The target is a DUF493 domain-containing protein from a Deltaproteobacteria bacterium. The site spans exposed strands, an adjoining helix and nearby loops, with hydrophobic side chains bordered by charged ones.

Target sequence: MIDEGVRGFPCFYTFKVFGRRDDAFCERVRAVVAARAGAVALDSVRVRTSEHGKYLCISILTHLHSRDQMELIYGDLRAEQDVLLCL

The binder is an antibody Fv, which starts as: VH: EVQLVESGGGVVQPGGSLRLSCVASGFTVRESHMNWVRQAPGKGLEWVAFVIRNVGITYYAESVRGRFTISRDDSKNTVFLQMDSLRPEDTAIYYCAKYDVEFDDSGELVVDNHWGQGTLVTVSS VL: QSALTQPASVSGSPGQSITISCTGTSSVNLGNKGVSWYRQHPGEAPKAIIFDDDLRLSGISNRFSGSKFGNTASLTISGLQAEDEADYYCAAKLEVGDHLFGGGTKVTVL

Structure prediction before any mutation:
């Protein structure tokens, strides 16, 4: 098992999600994370918008308890409509 | 400059194994999404495997799931594809590819895509 | 099944515009997926030229433009030049990181 980006659990981890700008996109991404990780505080979410407003990069600081949890979140995020890439 | 160099291809019998290597320079493999994509002779492209940067979560095409394993060695800046239980339909040129998305300093979305020149795998008796 | 539908070949004369179509299958609706385009010159590795329907990658001529309407994506090459002779593939992201490629279109410059 290679755990290259995370040294151990529990830990704080930031999901970085690129997607198309949509009024509800940020809330959909937050909800996906919260469904697996529990409450995600508003101040744990950072949003950056592209120069022309077409794209968003959403960063969500998340308290993770296991690698299985992290993998489930990545799977759900990658399946979400309008997600281009998860980092 | 960014370069990707694949090696390890060759001729192998059905049921055999090969391990492909992709040595990268000009960027850090761990910090990039890395892919293997193959192209059978005279045919189109088929995605094979993908590893997420840093955390190393892997994904596979259904046609290779359970037989192929993508991995990386950060100390050698290298990506591998271990191919087991090889079949004649696995015959192809195998490409290693980098595919990343980021906002640049001006806030524009930049897509960074680089490919190696490929390595030929032939599965034949 | 698995390949997105592209014409096998498209040809044009220097200076003309050509369009390559990419249509989703019954199981893959392109309307809600980003479509990328790749160019492959003979004997070379592919290169991405268009991301997410219409975003050109760095260094790609503005003669290349992408669009999508419903279940069909299109790549248009205006001012056709000899170096545009290549195979072109569309691709769409499937769930969980998979990518589905079209069968490829050979562009011939007459």
């Amino acid at each position: 098992m290679i755990d290259e980006g995370v040294r151990g659990f529990p830990c704080f981890y930031t999901f970085k999600v690129f997607g198309r700008r949509d009024d509800a996109f940020c809330e959909r991404v937050r909800a996906v994370v919260a469904a697996r990780a529990g409450a995600v505080a508003l101040d744990s979410v950072r949003v950056r918008t592209s120069e022309h407003g077409k794209y968003l990069c959403i960063s969500i600081l998340t308290h993770l308890h296991s690698r299985d949890q992290m993998e489930l979140i990545y799977g759900d995020l990658r399946a979400e409509q309008d997600v281009l890439l998860c980092l | 400059e960014v370069q990707l160099v694949e090696s390890g291809g060759g001729v192998v019998q059905p049921g055999g194994s090969l391990r492909l290597s992709c040595v990268a320079s000009g960027f850090t493999v761990r910090e990039s999404h890395m892919n293997w994509v193959r192209q059978a002779p005279g045919k189109g492209l088929e995605w094979v495997a993908f590893v997420i940067r840093n955390v190393g979560i892997t994904y596979y095409a259904e046609s290779v799931r359970g037989r192929f394993t993508i991995s990386r060695d950060d100390s050698k800046n290298t990506v591998f594809l271990q191919m087991d239980s090889l079949r004649p339909e696995d015959t192809a040129i195998y490409y290693c590819a980098k595919y990343d998305v980021e906002f640049d300093d001006s806030g524009e979305l930049v897509v960074d895509n680089h490919w190696g020149q490929g390595t030929l795998v032939t599965v034949s008796s | 099944q698995s390949a997105l539908t592209q014409p096998a070949s498209v040809s044009g004369s220097p200076g003309q515009s050509i369009t390559i179509s990419c249509t989703g299958t019954s199981s893959v609706n392109l309307g809600n997926k980003g479509v990328s385009w790749y160019r492959q010159h003979p004997g070379e590795a592919p290169k991405a030229i268009i991301f997410d329907d219409d975003l050109r990658l760095s260094g790609i001529s503005n003669r290349f433009s992408g669009s999508k309407f419903g279940n069909t994506a299109s790549l248009t090459i205006s001012g056709l030049q000899a170096e545009d002779e290549a195979d072109y593939y569309c691709a769409a992201k499937l769930e969980v990181g998979d990518h589905l490629f079209g069968g490829g279109t050979k562009v011939t410059v007459l």

Binder residues carry HC or LC for the heavy or light chain, numbered sequentially along each; unprefixed residues are the target's. All structures and changes in binding here come from computation, not measurement. Each mutant is built on, and compared with, the best design so far, the incumbent.

Carrying HC G107A + LC D52Y, the binder is predicted to hold the target about as well as the incumbent does. LC Tyr52 still lies against Tyr55 and Leu84, but gives up the aspartate's salt bridge to Arg20 and hydrogen bond to Tyr55. HC Ala107 keeps the backbone hydrogen bond with Glu51 and adds packing there. New polar contacts elsewhere may offset the losses. Neither substitution is kept.

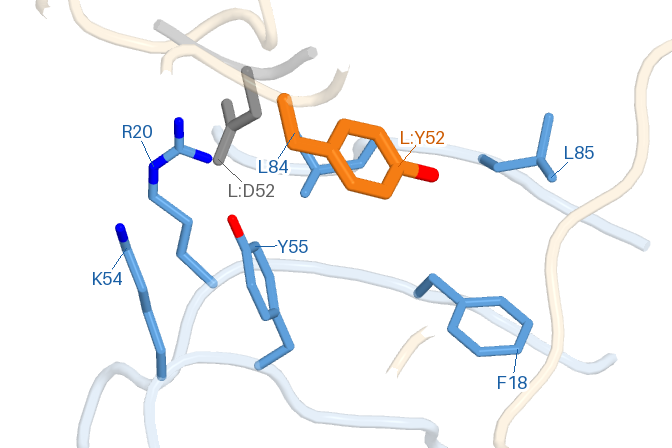
LC D52Y near Arg20, Tyr55 and Leu84, with the old side chain gray, the new one orange and target residues blue. Dashes in these pictures mark polar contacts in a single prediction; the text follows the consensus of the predictions, so the two can differ.

Should LC D52S + LC L55I be made, recognition is expected to continue essentially unaltered, so the incumbent stays. In CDR-L2, LC Ser52 is left with a backbone hydrogen bond to Arg20, while LC Ile55 sits more snugly against Tyr55. LC Asp54 takes over the salt bridge to Arg20, which may be why the neighboring acid can be spared.

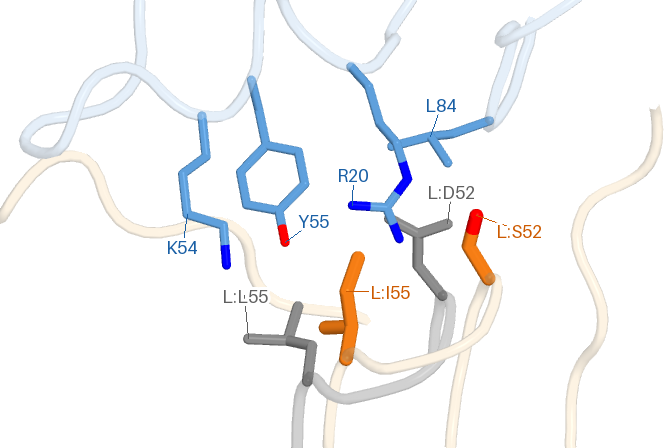
LC D52S + LC L55I beside target Arg20, Lys54, Tyr55 and Leu84.

Between the incumbent and the HC F50M + HC V101K mutant, the better predicted binder is the incumbent. HC Met50 meets Arg78 as the phenylalanine did. HC Lys101 gains a hydrogen bond to the Leu84 backbone but loses the valine's contact with Phe18, and HC Leu109 also leaves that ring. A charge on this hydrophobic patch is the likelier culprit, though it is not tested alone.

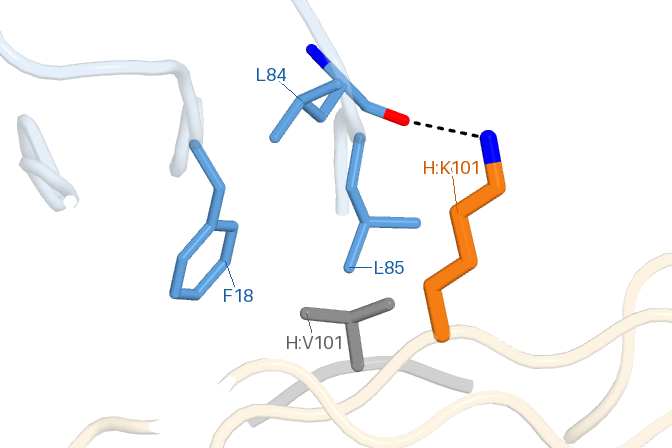
HC V101K with target Phe18, Leu84 and Leu85.

Computed against the incumbent, HC I57N + HC E102Y + HC F103T is strongly negative for binding. The mutant cannot be placed reliably, so only the old contacts are informative. HC Ile57 rests on the helix at Glu71 and Tyr74, HC Glu102 pairs with Lys16, and HC Phe103 nestles among Phe18, Arg48 to Ser50 and Tyr55 to Cys57. Threonine could hardly fill that space, although all three substitutions may contribute.

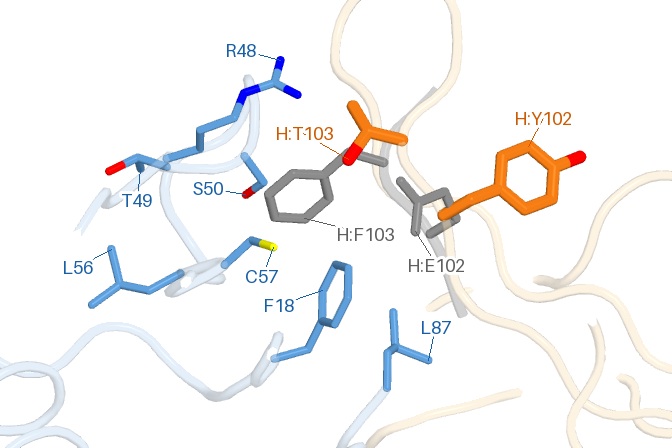
HC F103T + HC E102Y amid target residues including Phe18, Arg48, Cys57 and Leu87.

When HC D105Y + HC G107A + LC K33M is applied, modelled binding persists much as before, and nothing is adopted. HC Asp105 only grazes Arg48, and the tyrosine finds no lasting partner. LC residue 33 stays at the fringe of Arg20 either way. HC Ala107 preserves the backbone bond with Glu51, while that from HC Asp104 to Arg48 goes without evident cost.

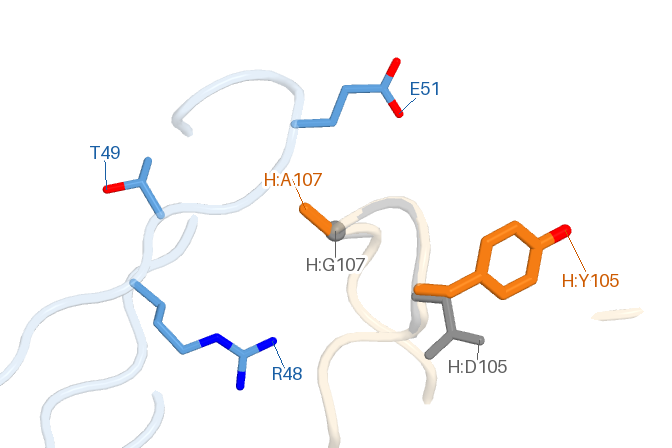
HC G107A + HC D105Y alongside target Arg48, Thr49 and Glu51.

If the binder undergoes HC E102Q + HC G107E, the complex is predicted to form about as readily, leaving the incumbent in place. HC Gln102 loses the salt bridge to Lys16, suggesting that this pair contributes little or is compensated. HC Glu107 lies against Glu51 despite the like charge and retains the main-chain hydrogen bond, which needs no particular side chain.

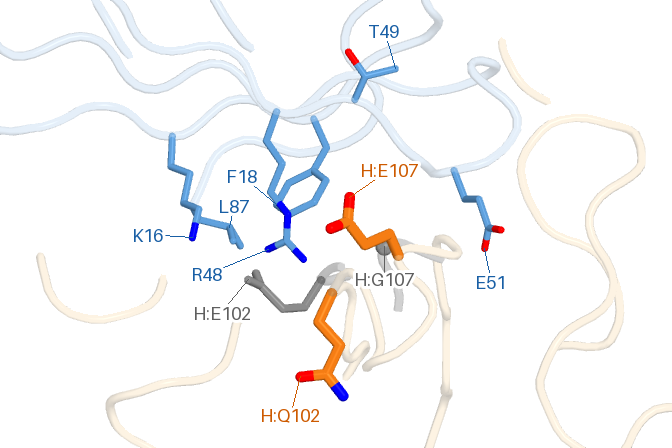
HC G107E + HC E102Q with nearby target residues including Lys16, Phe18 and Glu51.

With HC N54G + HC E108R + LC N32R, the binder's computed interaction roughly matches the incumbent's. HC Arg108 turns a marginal approach to Glu51 into a salt bridge, LC Arg32 hydrogen bonds to Gln81 where asparagine simply packed, and HC Gly54 skims the target's N-terminal loop. The contacts look favorable and do not explain the lack of gain. The set is dropped.

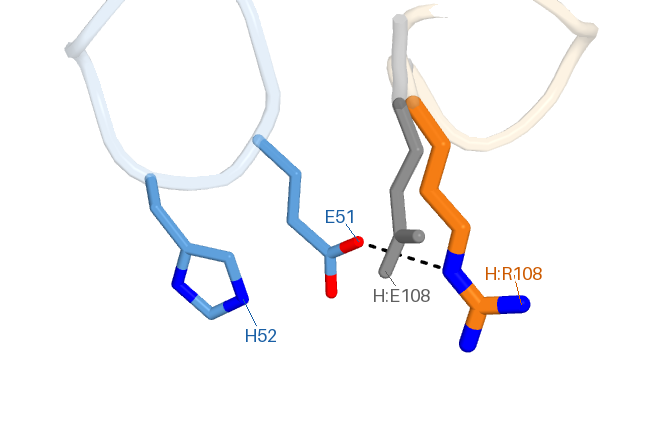
HC E108R next to target Glu51 and His52.

Should HC L109N + LC F51T be made, predicted recognition deteriorates sharply, and no dependable arrangement of the complex emerges. In the incumbent, HC Leu109 covers Phe18 and Tyr55, and the framework residue LC Phe51 covers Leu84. Polar replacements probably cover this greasy surface poorly, though their separate costs are unknown.

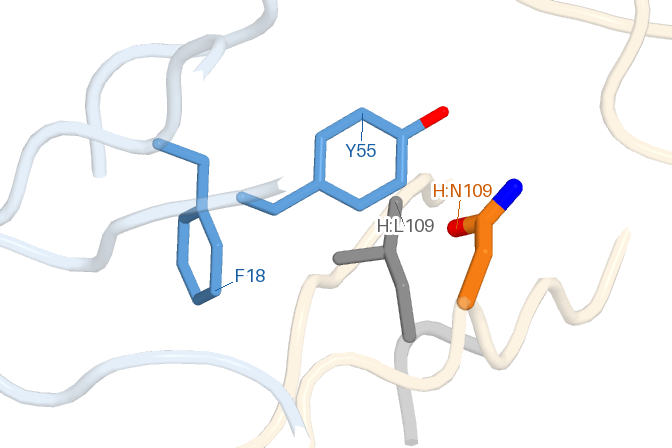
HC L109N by target Phe18 and Tyr55, with the mutant overlaid on the earlier design's pose.

Of the incumbent and the HC R30L + HC I52T + HC D100R mutant, the incumbent is expected to bind better. None of the new side chains holds a steady contact. HC Arg30 had hydrogen bonded to the Glu4 backbone, HC Ile52 had leaned on Tyr74, and HC Asp100 had only brushed Leu85. Lost contacts or the charge reversal in CDR-H3 could be responsible.

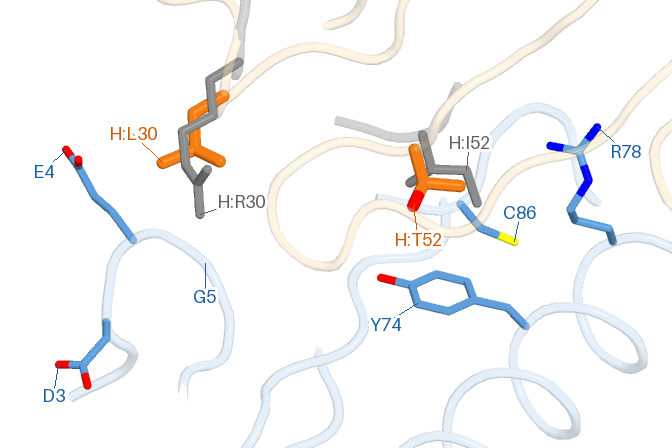
HC R30L + HC I52T with target residues including Glu4, Tyr74 and Arg78.

For HC R30Y + LC V96F, the computed outcome against the incumbent is flat, and neither is retained. HC Tyr30 surrenders the hold on Glu4 and just reaches Gly5, while LC Phe96 stays as peripheral to Arg78 as valine was. The Glu4 contact thus looks dispensable, shifting suspicion in the previous mutant toward HC I52T or HC D100R.

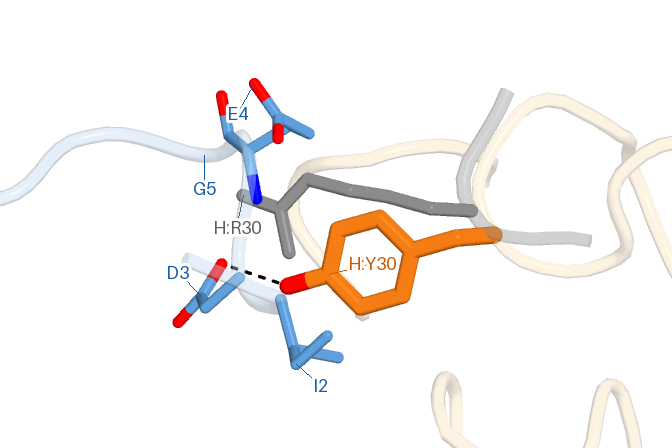
HC R30Y beside target Ile2, Asp3, Glu4 and Gly5.

When HC I52M + HC E102K is applied, binding is predicted to strengthen, making this the new incumbent. Flexible HC Met52 keeps nonpolar contact with Tyr74, whereas HC Lys102 abandons Lys16 without finding another partner. Elsewhere, LC Glu95 gains a salt bridge to Arg78 and LC Lys93 settles against Leu84, while some HC packing on Tyr74, Arg78 and Leu87 disappears. The benefit may come from this reseating, but neither substitution can claim it alone.

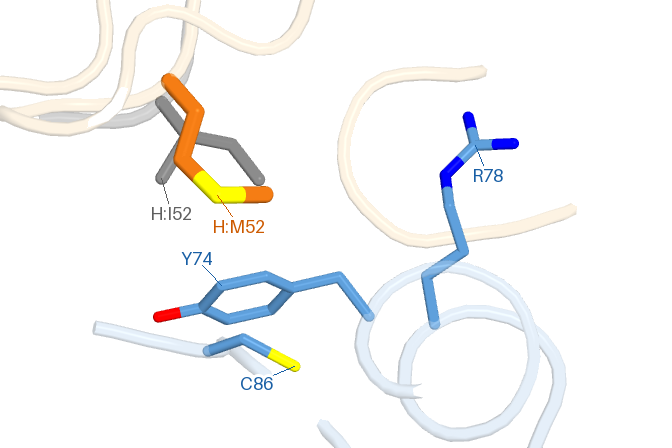
HC I52M with target Tyr74, Arg78 and Cys86.

If the binder takes on HC R53H + HC F103D, its complex is expected to form less readily. HC His53 stays against Leu87 and adds hydrogen bonds to the backbone of Cys86 and Leu87. HC Asp103, however, trades the ring's broad contact across the strands for a glancing approach to Arg48. Together with the earlier threonine, this suggests that the position needs hydrophobic bulk.

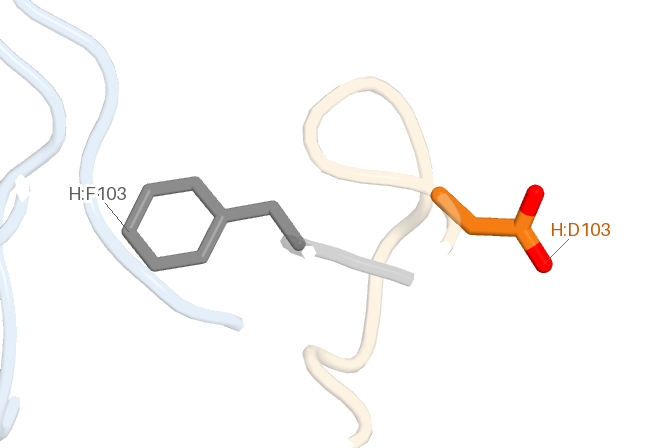
HC F103D, with the old binder overlaid on the new pose and no target residue near enough to draw.

Carrying HC H33N + HC R53V, the binder forms a weaker modelled interaction than the incumbent. HC Val53 still meets Leu87, but HC Asn33 loses the histidine's hydrogen bond to the Cys86 backbone, perhaps for lack of reach. LC Glu95 also parts from Arg78, and LC Lys93 from Leu84. Other contacts form with Arg78 but apparently do not compensate.

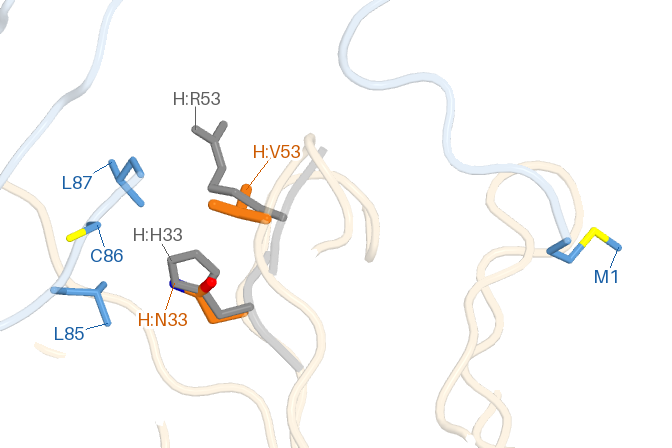
HC H33N + HC R53V near target Met1, Leu85, Cys86 and Leu87.

Should HC I57E + LC D54W + LC G97Q be made, recognition is predicted to deteriorate greatly, with no trustworthy binding geometry. HC Glu57 would put an acid where isoleucine lies against Glu71 and Tyr74, inviting repulsion. LC Trp54 cannot keep the aspartate's salt bridge to Lys54, and replacing LC Gly97, at the edge of Arg78, might strain CDR-L3. Any of these could matter.

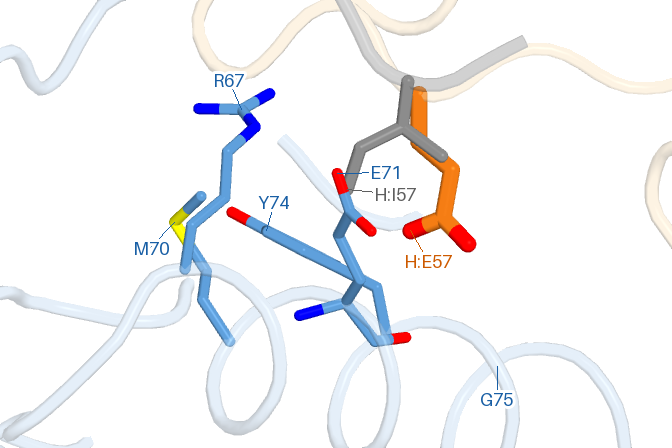
HC I57E with target Arg67, Met70, Glu71, Tyr74 and Gly75.

Between the incumbent and the HC M52L + HC G56E + LC K93V mutant, the incumbent is by far the better predicted binder. HC Leu52 still contacts Tyr74, and HC Glu56 remains marginal to Arg67. The clearest loss is at LC Val93, which has neither lysine's amine for the Val83 backbone nor its reach to Leu84. The backbone bond from HC Val55 to Arg67 also goes, possibly because the adjacent glycine shaped that turn.

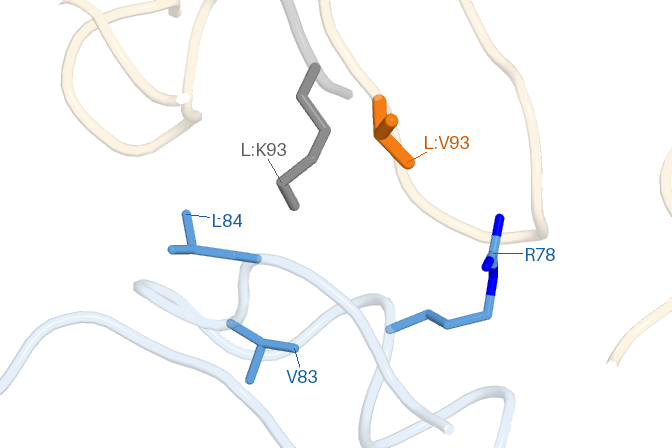
LC K93V near target Arg78, Val83 and Leu84.

Computed against the incumbent, HC V101L + HC E108R + LC E95K is positive for binding, and all three carry forward. The larger HC Leu101 reaches Leu84 while keeping Phe18 and Leu85. HC Arg108 exchanges a hydrogen bond with His52 for a salt bridge with Glu51. LC Lys95 stays against Arg78 but replaces a salt bridge with like charges. Since HC E108R earlier belonged to a neutral set, leucine is a plausible, though unproven, source of the gain.

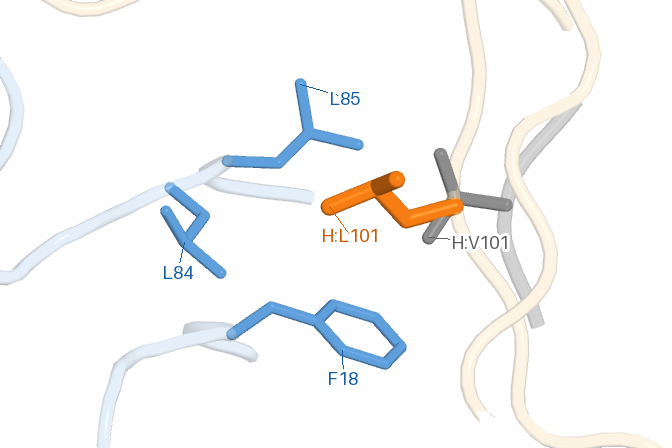
HC V101L with target Phe18, Leu84 and Leu85.

The best design overall is therefore HC I52M + HC V101L + HC E102K + HC E108R + LC E95K. It is predicted to bind far better than the start, with moderate confidence in the modelled interface.

Final sequences: VH: EVQLVESGGGVVQPGGSLRLSCVASGFTVRESHMNWVRQAPGKGLEWVAFVMRNVGITYYAESVRGRFTISRDDSKNTVFLQMDSLRPEDTAIYYCAKYDLKFDDSGRLVVDNHWGQGTLVTVSS VL: QSALTQPASVSGSPGQSITISCTGTSSVNLGNKGVSWYRQHPGEAPKAIIFDDDLRLSGISNRFSGSKFGNTASLTISGLQAEDEADYYCAAKLKVGDHLFGGGTKVTVL

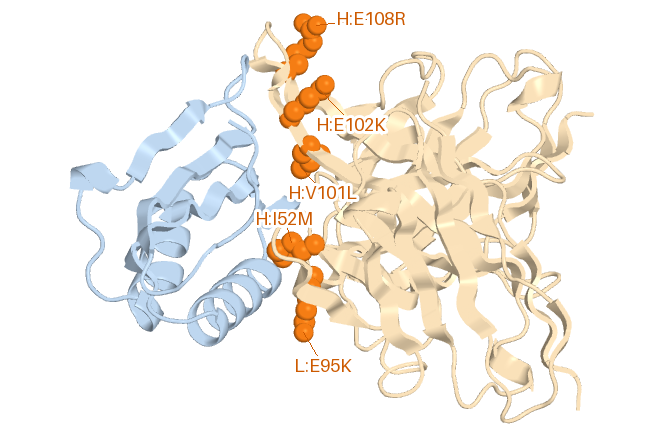
The whole final complex, with the target pale blue, the binder pale orange and side chains that differ from the start as orange spheres.

The predictions favor hydrophobic cover over the target's strands: an aromatic ring at HC 103, leucines at HC 101 and HC 109 around Phe18, and LC Phe51 over Leu84. On the helix they favor nonpolar HC Met52 and HC Ile57 against Tyr74. HC His33 and LC Lys93 supply hydrogen bonds to the target backbone and appear worth preserving. The rim is more forgiving, with HC 107 and LC 52 accepting varied side chains and the salt bridge to Lys16 apparently optional.

Because substitutions come in groups, these assignments remain inferences. Still, the predictions argue against putting small polar or charged residues on the hydrophobic contacts, shortening the side chains that reach the target backbone, or counting on an extra peripheral salt bridge to improve binding by itself.